# Nanobody recognition of a NifB/NifX family protein

The target is a NifB/NifX family molybdenum-iron cluster-binding protein from Desulfobulbus.

Target sequence: MKIAFTVAGTDMSAAIDPRFGRCFGFLIYNLDDDTFAMHENKNREAAHGAGIQSAESLVRSGAQAVITGQCGPKAFQVLRTAGIKIFATTATGVADALTLYRQGRLPEISAPHAQGRGR

Starting nanobody, numbered sequentially along the chain: QVQLQESGGGLVQAGGSLRLSCAASGRTGILNLMGWFRQAPGKEREFVTAISMGGGRTNYADSVKGRFTISRDNAKNTAYLQMNSLKPEDTAVYYCAGGWGNTLTRESEVNYWGQGTQVTVSS

In silico complex, binder last:
Amino acid sequence: MKIAFTVAGTDMSAAIDPRFGRCFGFLIYNLDDDTFAMHENKNREAAHGAGIQSAESLVRSGAQAVITGQCGPKAFQVLRTAGIKIFATTATGVADALTLYRQGRLPEISAPHAQGRGR
Amino acid sequence: QVQLQESGGGLVQAGGSLRLSCAASGRTGILNLMGWFRQAPGKEREFVTAISMGGGRTNYADSVKGRFTISRDNAKNTAYLQMNSLKPEDTAVYYCAGGWGNTLTRESEVNYWGQGTQVTVSS
């Protein structure tokens, strides 16, 4: 099972990027073997539609969940339609967010956050 | 800020067993991997074993396969090294190691070191 984090770095020492659509990158973590890969978010610079484009990129990654700070309504719709669960975190680091996720302590987002750029 | 503290080292006769523990404290969630390296007198420090956070991956140096077993208790933030069928060539200082990357088989991949514990295997 693979899950994604929105990140501002390249490894498990990275900070969470609270933005979904305009985050620096996605860290795809494999829960089965504890391996990971970071993919730079090339959509973060888009004039429009960063949330939708980032969500579509994440759908292609094979992740079944995403952990992020906030998620805008258009990105939320794309992710939910694809069956990707969305979890909110206020943790500052990826490692802390992963620990909370494993403990079942991250709330699942059931509605989008208010409209914001790259969210 | 992770601190690693080893325990369980000592003197044992060849063929005997020891169990090492490595307790982690501080920001332990960053430790995607924990493991051991060892340094025998006059030699470079070498990889012994590592285990991933979820326990889904273990790796062993060829020289210890079948004799050593690594395990990890994340509730206690502790890794254990069960060493069986010990040989005089296992005599070394054993260092707990922690890392936030995908691999922990080379010194360059270690982000945190313990202070080391002496294991001496007499013939």

All structures and binding effects described here are computed predictions, not measurements.

## Trial 1

The binder receives leucine in place of Gly29, in CDR1, and valine in place of Ser52, in CDR2. Gly29 grazes the target's Ala95 and Thr99, while Ser52 hydrogen-bonds to its Asp34.

The result is a predicted loss, so the starting design remains the incumbent. Val52 touches Asp34 but has no hydroxyl to bond with it. Leu29 meets target Gly93, while binder Arg27 loses its salt bridge to target Asp96 and binder Ile30 loses its packing. Either change could be responsible.

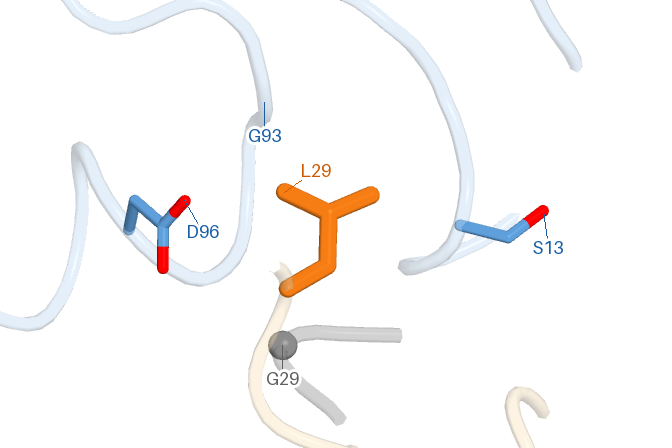
Leucine in place of Gly29, with the old binder laid onto the new pose: old side chain gray, new one orange, and target Ser13, Gly93 and Asp96 blue. In every panel, a dashed line is a polar contact in that particular model; only those that persist from model to model count as bonds in the text.

## Trial 2

This trial puts arginine in place of Asn32 and phenylalanine in place of Asn102, in CDR3. Asn32 touches target Met12 and hydrogen-bonds to target Tyr29 and the Asp34 backbone. Asn102 bonds to the backbone of target Phe36.

A large predicted loss follows, and no reliable pose emerges. Arginine may fit poorly beside Met12, and phenylalanine cannot replace the asparagine's hydrogen bond.

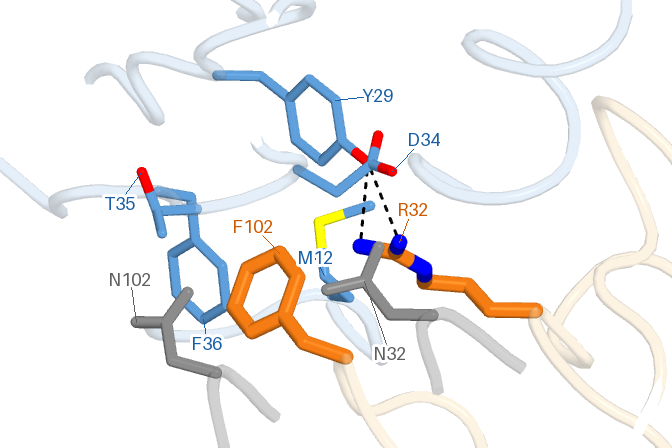
Arginine and phenylalanine in place of Asn32 and Asn102, with target Met12, Tyr29, Asp34 and Phe36.

## Trial 3

The changes are leucine in place of Gly29, phenylalanine in place of Asn32 and serine in place of Arg106. Gly29 hardly reaches the target, Asn32 sits by its Met12 and Tyr29, and Arg106 makes no lasting contact.

Together they bring a predicted gain and form the new incumbent. Phe32 nestles against target Met12, Tyr29 and Phe36, and Leu29 rests on target Asp96. Binder Met53 reaches target Leu98, although the Arg27 salt bridge and Ile30 packing disappear. An aromatic ring plausibly suits this largely hydrophobic patch, but its contribution is not isolated.

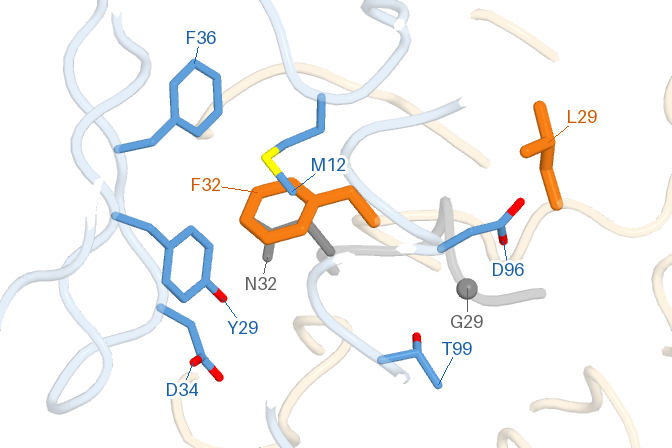
Phenylalanine and leucine in place of Asn32 and Gly29, with target Met12, Tyr29, Phe36 and Asp96.

## Trial 4

The only change is threonine in place of Leu29, which lies against target Asp96.

This yields a predicted gain, and Thr29 is carried forward. It keeps the packing and adds a hydrogen bond to Asp96. A hydroxyl is probably a better neighbour for the carboxylate than leucine's hydrocarbon.

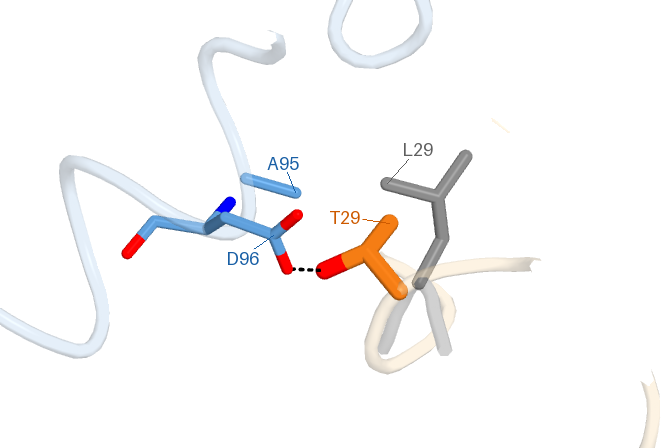
Threonine in place of Leu29, beside target Ala95 and Asp96.

## Trial 5

The binder takes serine in place of Phe32 and tyrosine in place of Arg57. Phe32 covers the target's Met12 patch, while Arg57 hydrogen-bonds to the backbone of target Asp33 and Asp34 and leans on Thr35.

The predicted loss is large, with no dependable pose. Serine is probably too small to cover the patch, and tyrosine is unlikely to reproduce arginine's bonds.

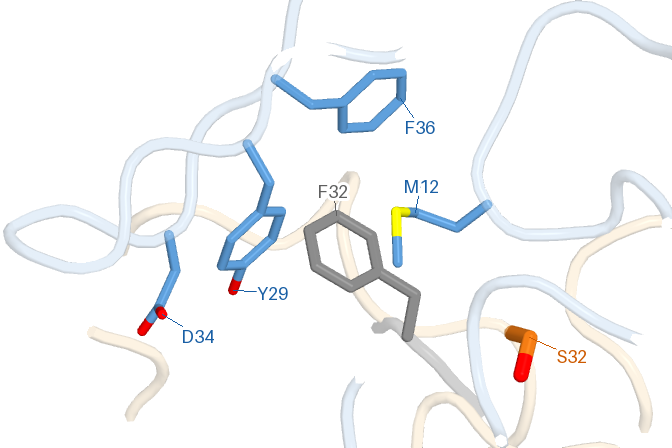
Serine in place of Phe32, with target Met12, Tyr29, Asp34 and Phe36.

## Trial 6

Here the change is asparagine in place of Arg57, the partner of target Asp33, Asp34 and Thr35.

Alone, it causes a large predicted loss. Asn57 only brushes those residues, and the backbone hydrogen bonds vanish. Arginine's reach, and perhaps its positive charge beside an acidic loop, appears important.

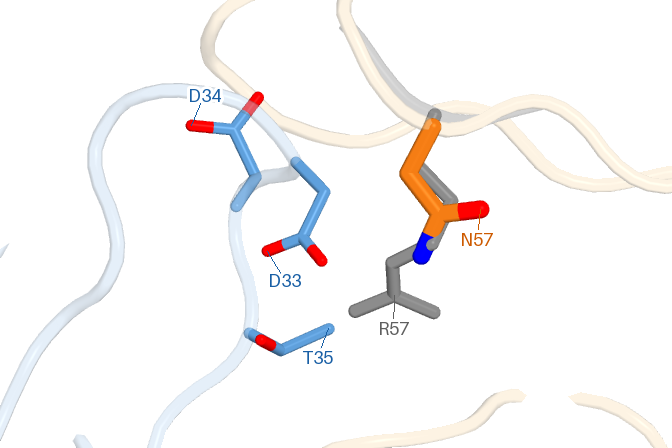
Asparagine in place of Arg57, with target Asp33, Asp34 and Thr35.

## Trial 7

This trial tests threonine in place of Asn102, which touches target Thr35 and Phe36 and bonds to the latter's backbone.

The outcome is a predicted loss. Thr102 still touches Phe36 but gives up the hydrogen bond and the Thr35 contact. Its shorter side chain probably cannot reach the strand's backbone as the amide does.

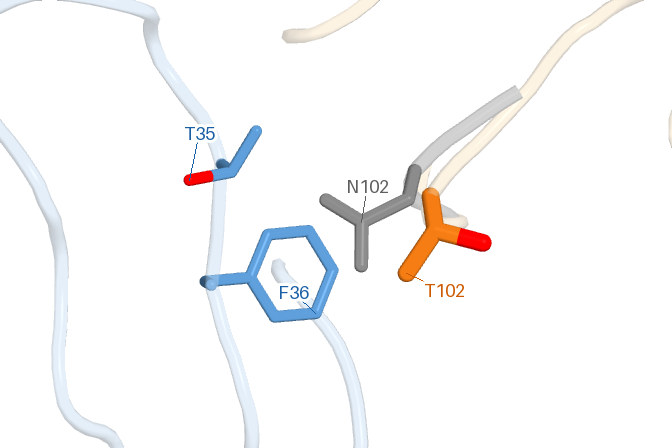
Threonine in place of Asn102, with target Thr35 and Phe36.

## Trial 8

The binder gets methionine in place of Phe32, aspartate in place of Ser52 and alanine in place of Gly54. Phe32 occupies the hydrophobic patch. Ser52 and the Gly54 backbone both hydrogen-bond to target Asp34.

The combination gives a large predicted loss and an uncertain pose. Repulsion between Asp52 and the target's Asp34 is a plausible cause, though losing the ring or crowding the loop could also contribute.

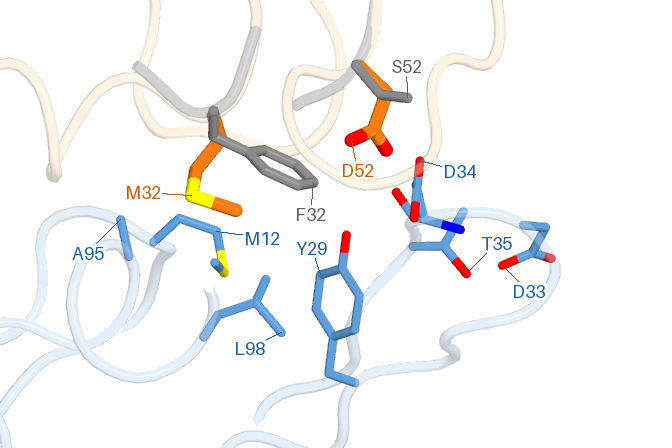
Methionine and aspartate in place of Phe32 and Ser52, laid onto the earlier design's pose, with target Met12, Tyr29 and Asp34.

## Trial 9

The changes are asparagine in place of Thr29, isoleucine in place of Met53 and tyrosine in place of Arg57. The old residues engage target Asp96, Leu98 and the Asp33 to Thr35 stretch, respectively.

A large loss is predicted, without a trustworthy pose. Removing Arg57 may be explanation enough, given trial 6, so little can be inferred about the other changes.

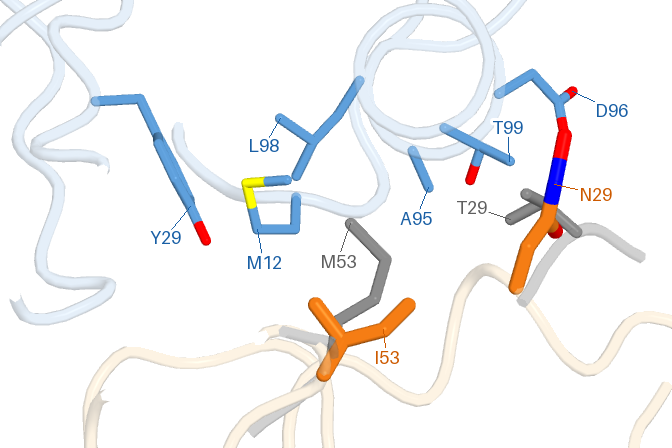
Asparagine and isoleucine in place of Thr29 and Met53, with target Ala95, Asp96 and Leu98.

## Trial 10

This trial pairs glycine in place of Ser52, which bonds to target Asp34, with alanine in place of Gly101, which skims target Phe36.

The pair produces a large predicted loss. Ala101 adds no real contact, and Gly52 scarcely meets Asp34. Binder Gly56 loses its bond to Asp34 and Arg57 its bond to Asp33, although the Arg27 salt bridge returns. The serine hydroxyl may help organize the whole CDR2 loop.

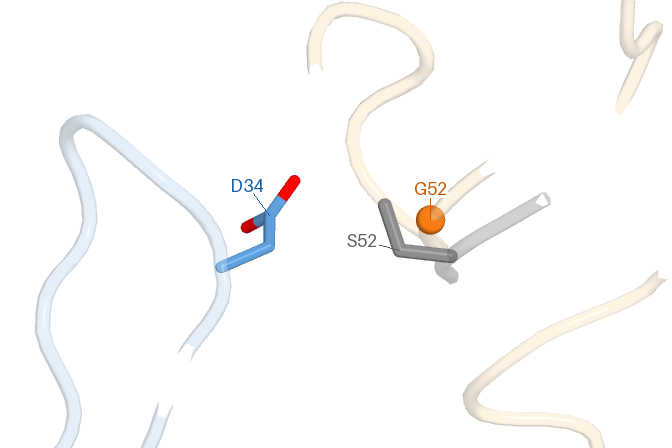
Glycine in place of Ser52, beside target Asp34.

## Trial 11

The binder receives isoleucine in place of Leu31, which has no stable target contact, and alanine in place of Gly56, whose backbone bonds to target Asp34.

A predicted gain makes this the incumbent. Ala56 keeps the bond and adds packing against target Asp33 and Asp34, while Ile31 still makes no lasting contact. The new methyl group is the likelier cause, though neither change is tested alone.

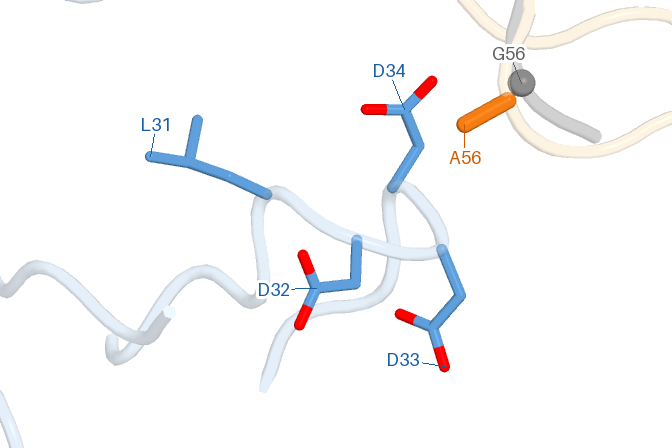
Alanine in place of Gly56, with target Leu31, Asp32, Asp33 and Asp34.

## Trial 12

CDR3 takes asparagine in place of Trp100 and valine in place of Asn102. Trp100 lies against target Met12 and Ser13, with a backbone-to-backbone hydrogen bond to Met12. Asn102 bonds to the backbone of target Phe36.

This registers as a predicted loss. Asn100 retains the backbone bond but not the Met12 packing, Val102 touches the strand without bonding, and binder Thr29 leaves target Asp96. The missing bond at position 102 echoes trial 7 and may explain part of the cost.

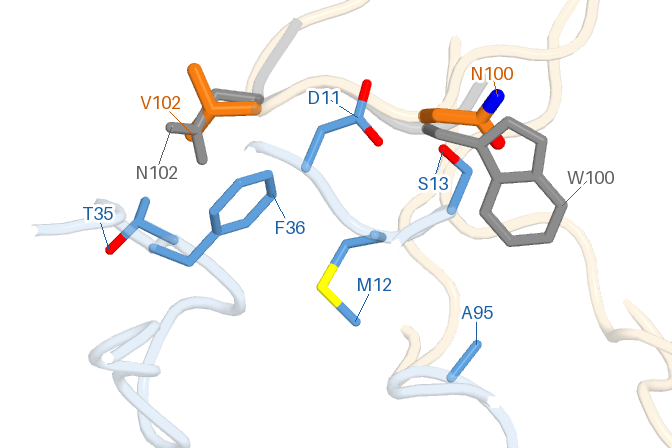
Asparagine and valine in place of Trp100 and Asn102, with target Met12, Ser13, Thr35 and Phe36.

## Trial 13

The single change is phenylalanine in place of Gly55, whose backbone hydrogen-bonds to target Asp34.

The predicted loss is large, and no convincing pose is found. The loop may lack room for a ring, or may need a backbone shape that glycine adopts more easily.

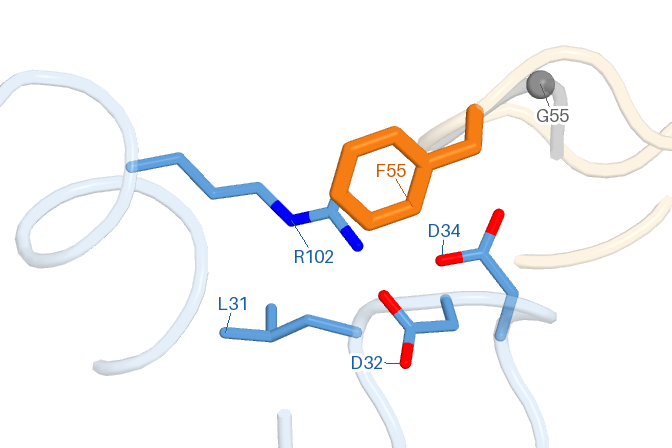
Phenylalanine in place of Gly55, with target Leu31, Asp32, Asp34 and Arg102.

## Trial 14

This trial combines phenylalanine in place of Met53, glutamine in place of Trp100 and valine in place of Gly101. Met53 touches target Leu98, Trp100 covers target Met12 and Ser13, and Gly101 grazes target Asp11 and Phe36.

The result is a large predicted loss. Yet Phe53 extends to target Thr99 and Arg102, Gln100 keeps the tryptophan's partners, and Val101 rests on Asp11. Binder Thr29 stops packing against target Asp96, but the contacts do not explain so steep a fall.

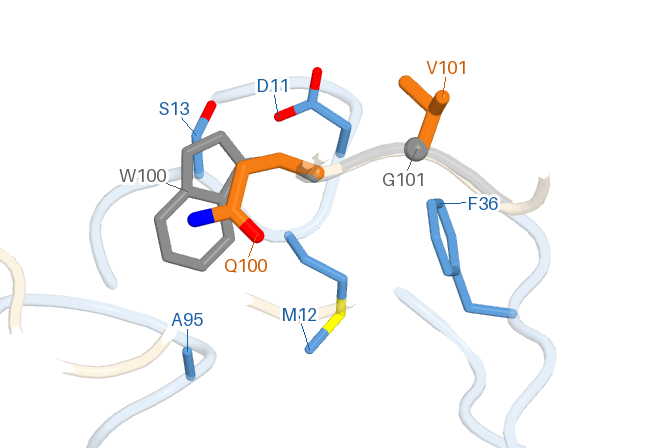
Glutamine and valine in place of Trp100 and Gly101, with target Asp11, Met12, Ser13 and Phe36.

## Trial 15

CDR1 receives leucine in place of Ile30, which lightly touches target Ala95 and Thr99, and tyrosine in place of Phe32, which sits on the Met12 patch.

These modest changes bring a large predicted loss and leave the pose unresolved. Tyrosine's hydroxyl may lack room or a partner in the patch, though Leu30 cannot be excluded.

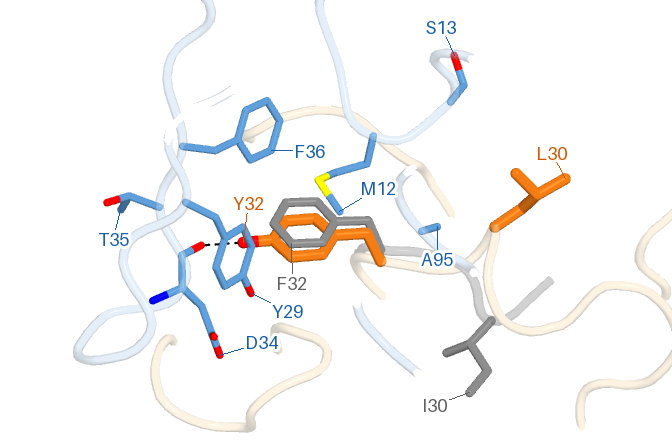
Tyrosine and leucine in place of Phe32 and Ile30, with target Met12, Tyr29, Phe36 and Ala95.

## Trial 16

The changes are isoleucine in place of Thr29, aspartate in place of Ile30 and glycine in place of Ala56. Thr29 bonds to target Asp96, Ile30 skims the same helix, and Ala56 meets target Asp33 and Asp34.

A large predicted loss results. The pose shifts, none of the new residues makes firm contact, and binder Phe32 leaves its patch. Losing the Asp96 bond while adding a negative charge nearby may help dislodge CDR1.

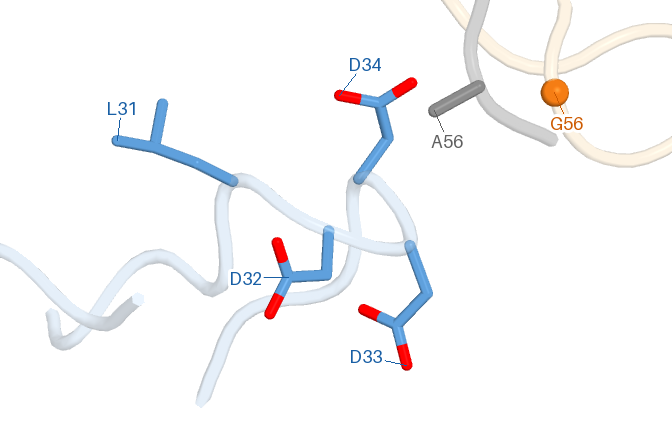
Glycine in place of Ala56, with target Leu31, Asp32, Asp33 and Asp34.

## What the predictions favor

The best design comes from trial 11, with a confidently modelled interface and a large predicted gain over the start. It carries Thr29, Ile31, Phe32, Ala56 and Ser106.

Final sequence: QVQLQESGGGLVQAGGSLRLSCAASGRTTIIFLMGWFRQAPGKEREFVTAISMGGARTNYADSVKGRFTISRDNAKNTAYLQMNSLKPEDTAVYYCAGGWGNTLTSESEVNYWGQGTQVTVSS

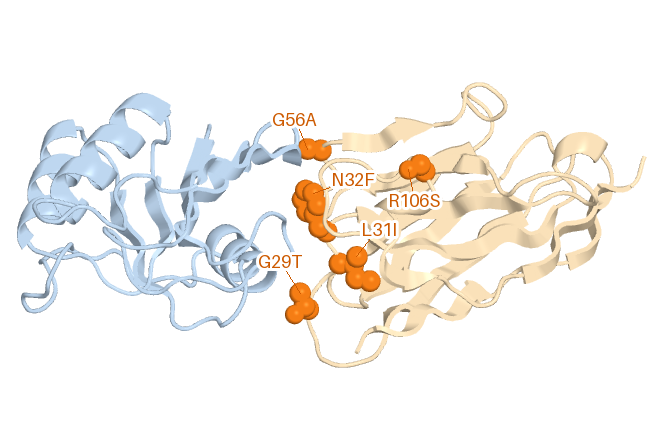
The final complex, with the target pale blue, the binder pale orange and side chains that differ from the start as orange spheres.

The predictions favor a compact CDR2 around the target's Asp34. Binder Ser52 supplies a hydroxyl, while Gly54, Gly55 and Ala56 offer backbone hydrogen bonds. The long, positive Arg57 reaches the backbone of target Asp33 and Asp34, and Met53 rests on target Leu98.

In CDR1, they favor phenylalanine at binder position 32 against target Met12, Tyr29 and Phe36, and threonine's hydroxyl at position 29 for target Asp96. In CDR3, Trp100 covers target Met12 and Ser13, and the Asn102 amide bonds to the backbone of target Phe36.

The clearest changes to avoid, each tested alone, are a bulky ring at binder position 55 and shorter replacements for Arg57 or Asn102. Combined changes also caution against removing the Ser52 hydroxyl, replacing Phe32, or placing acidic side chains near the target's aspartates.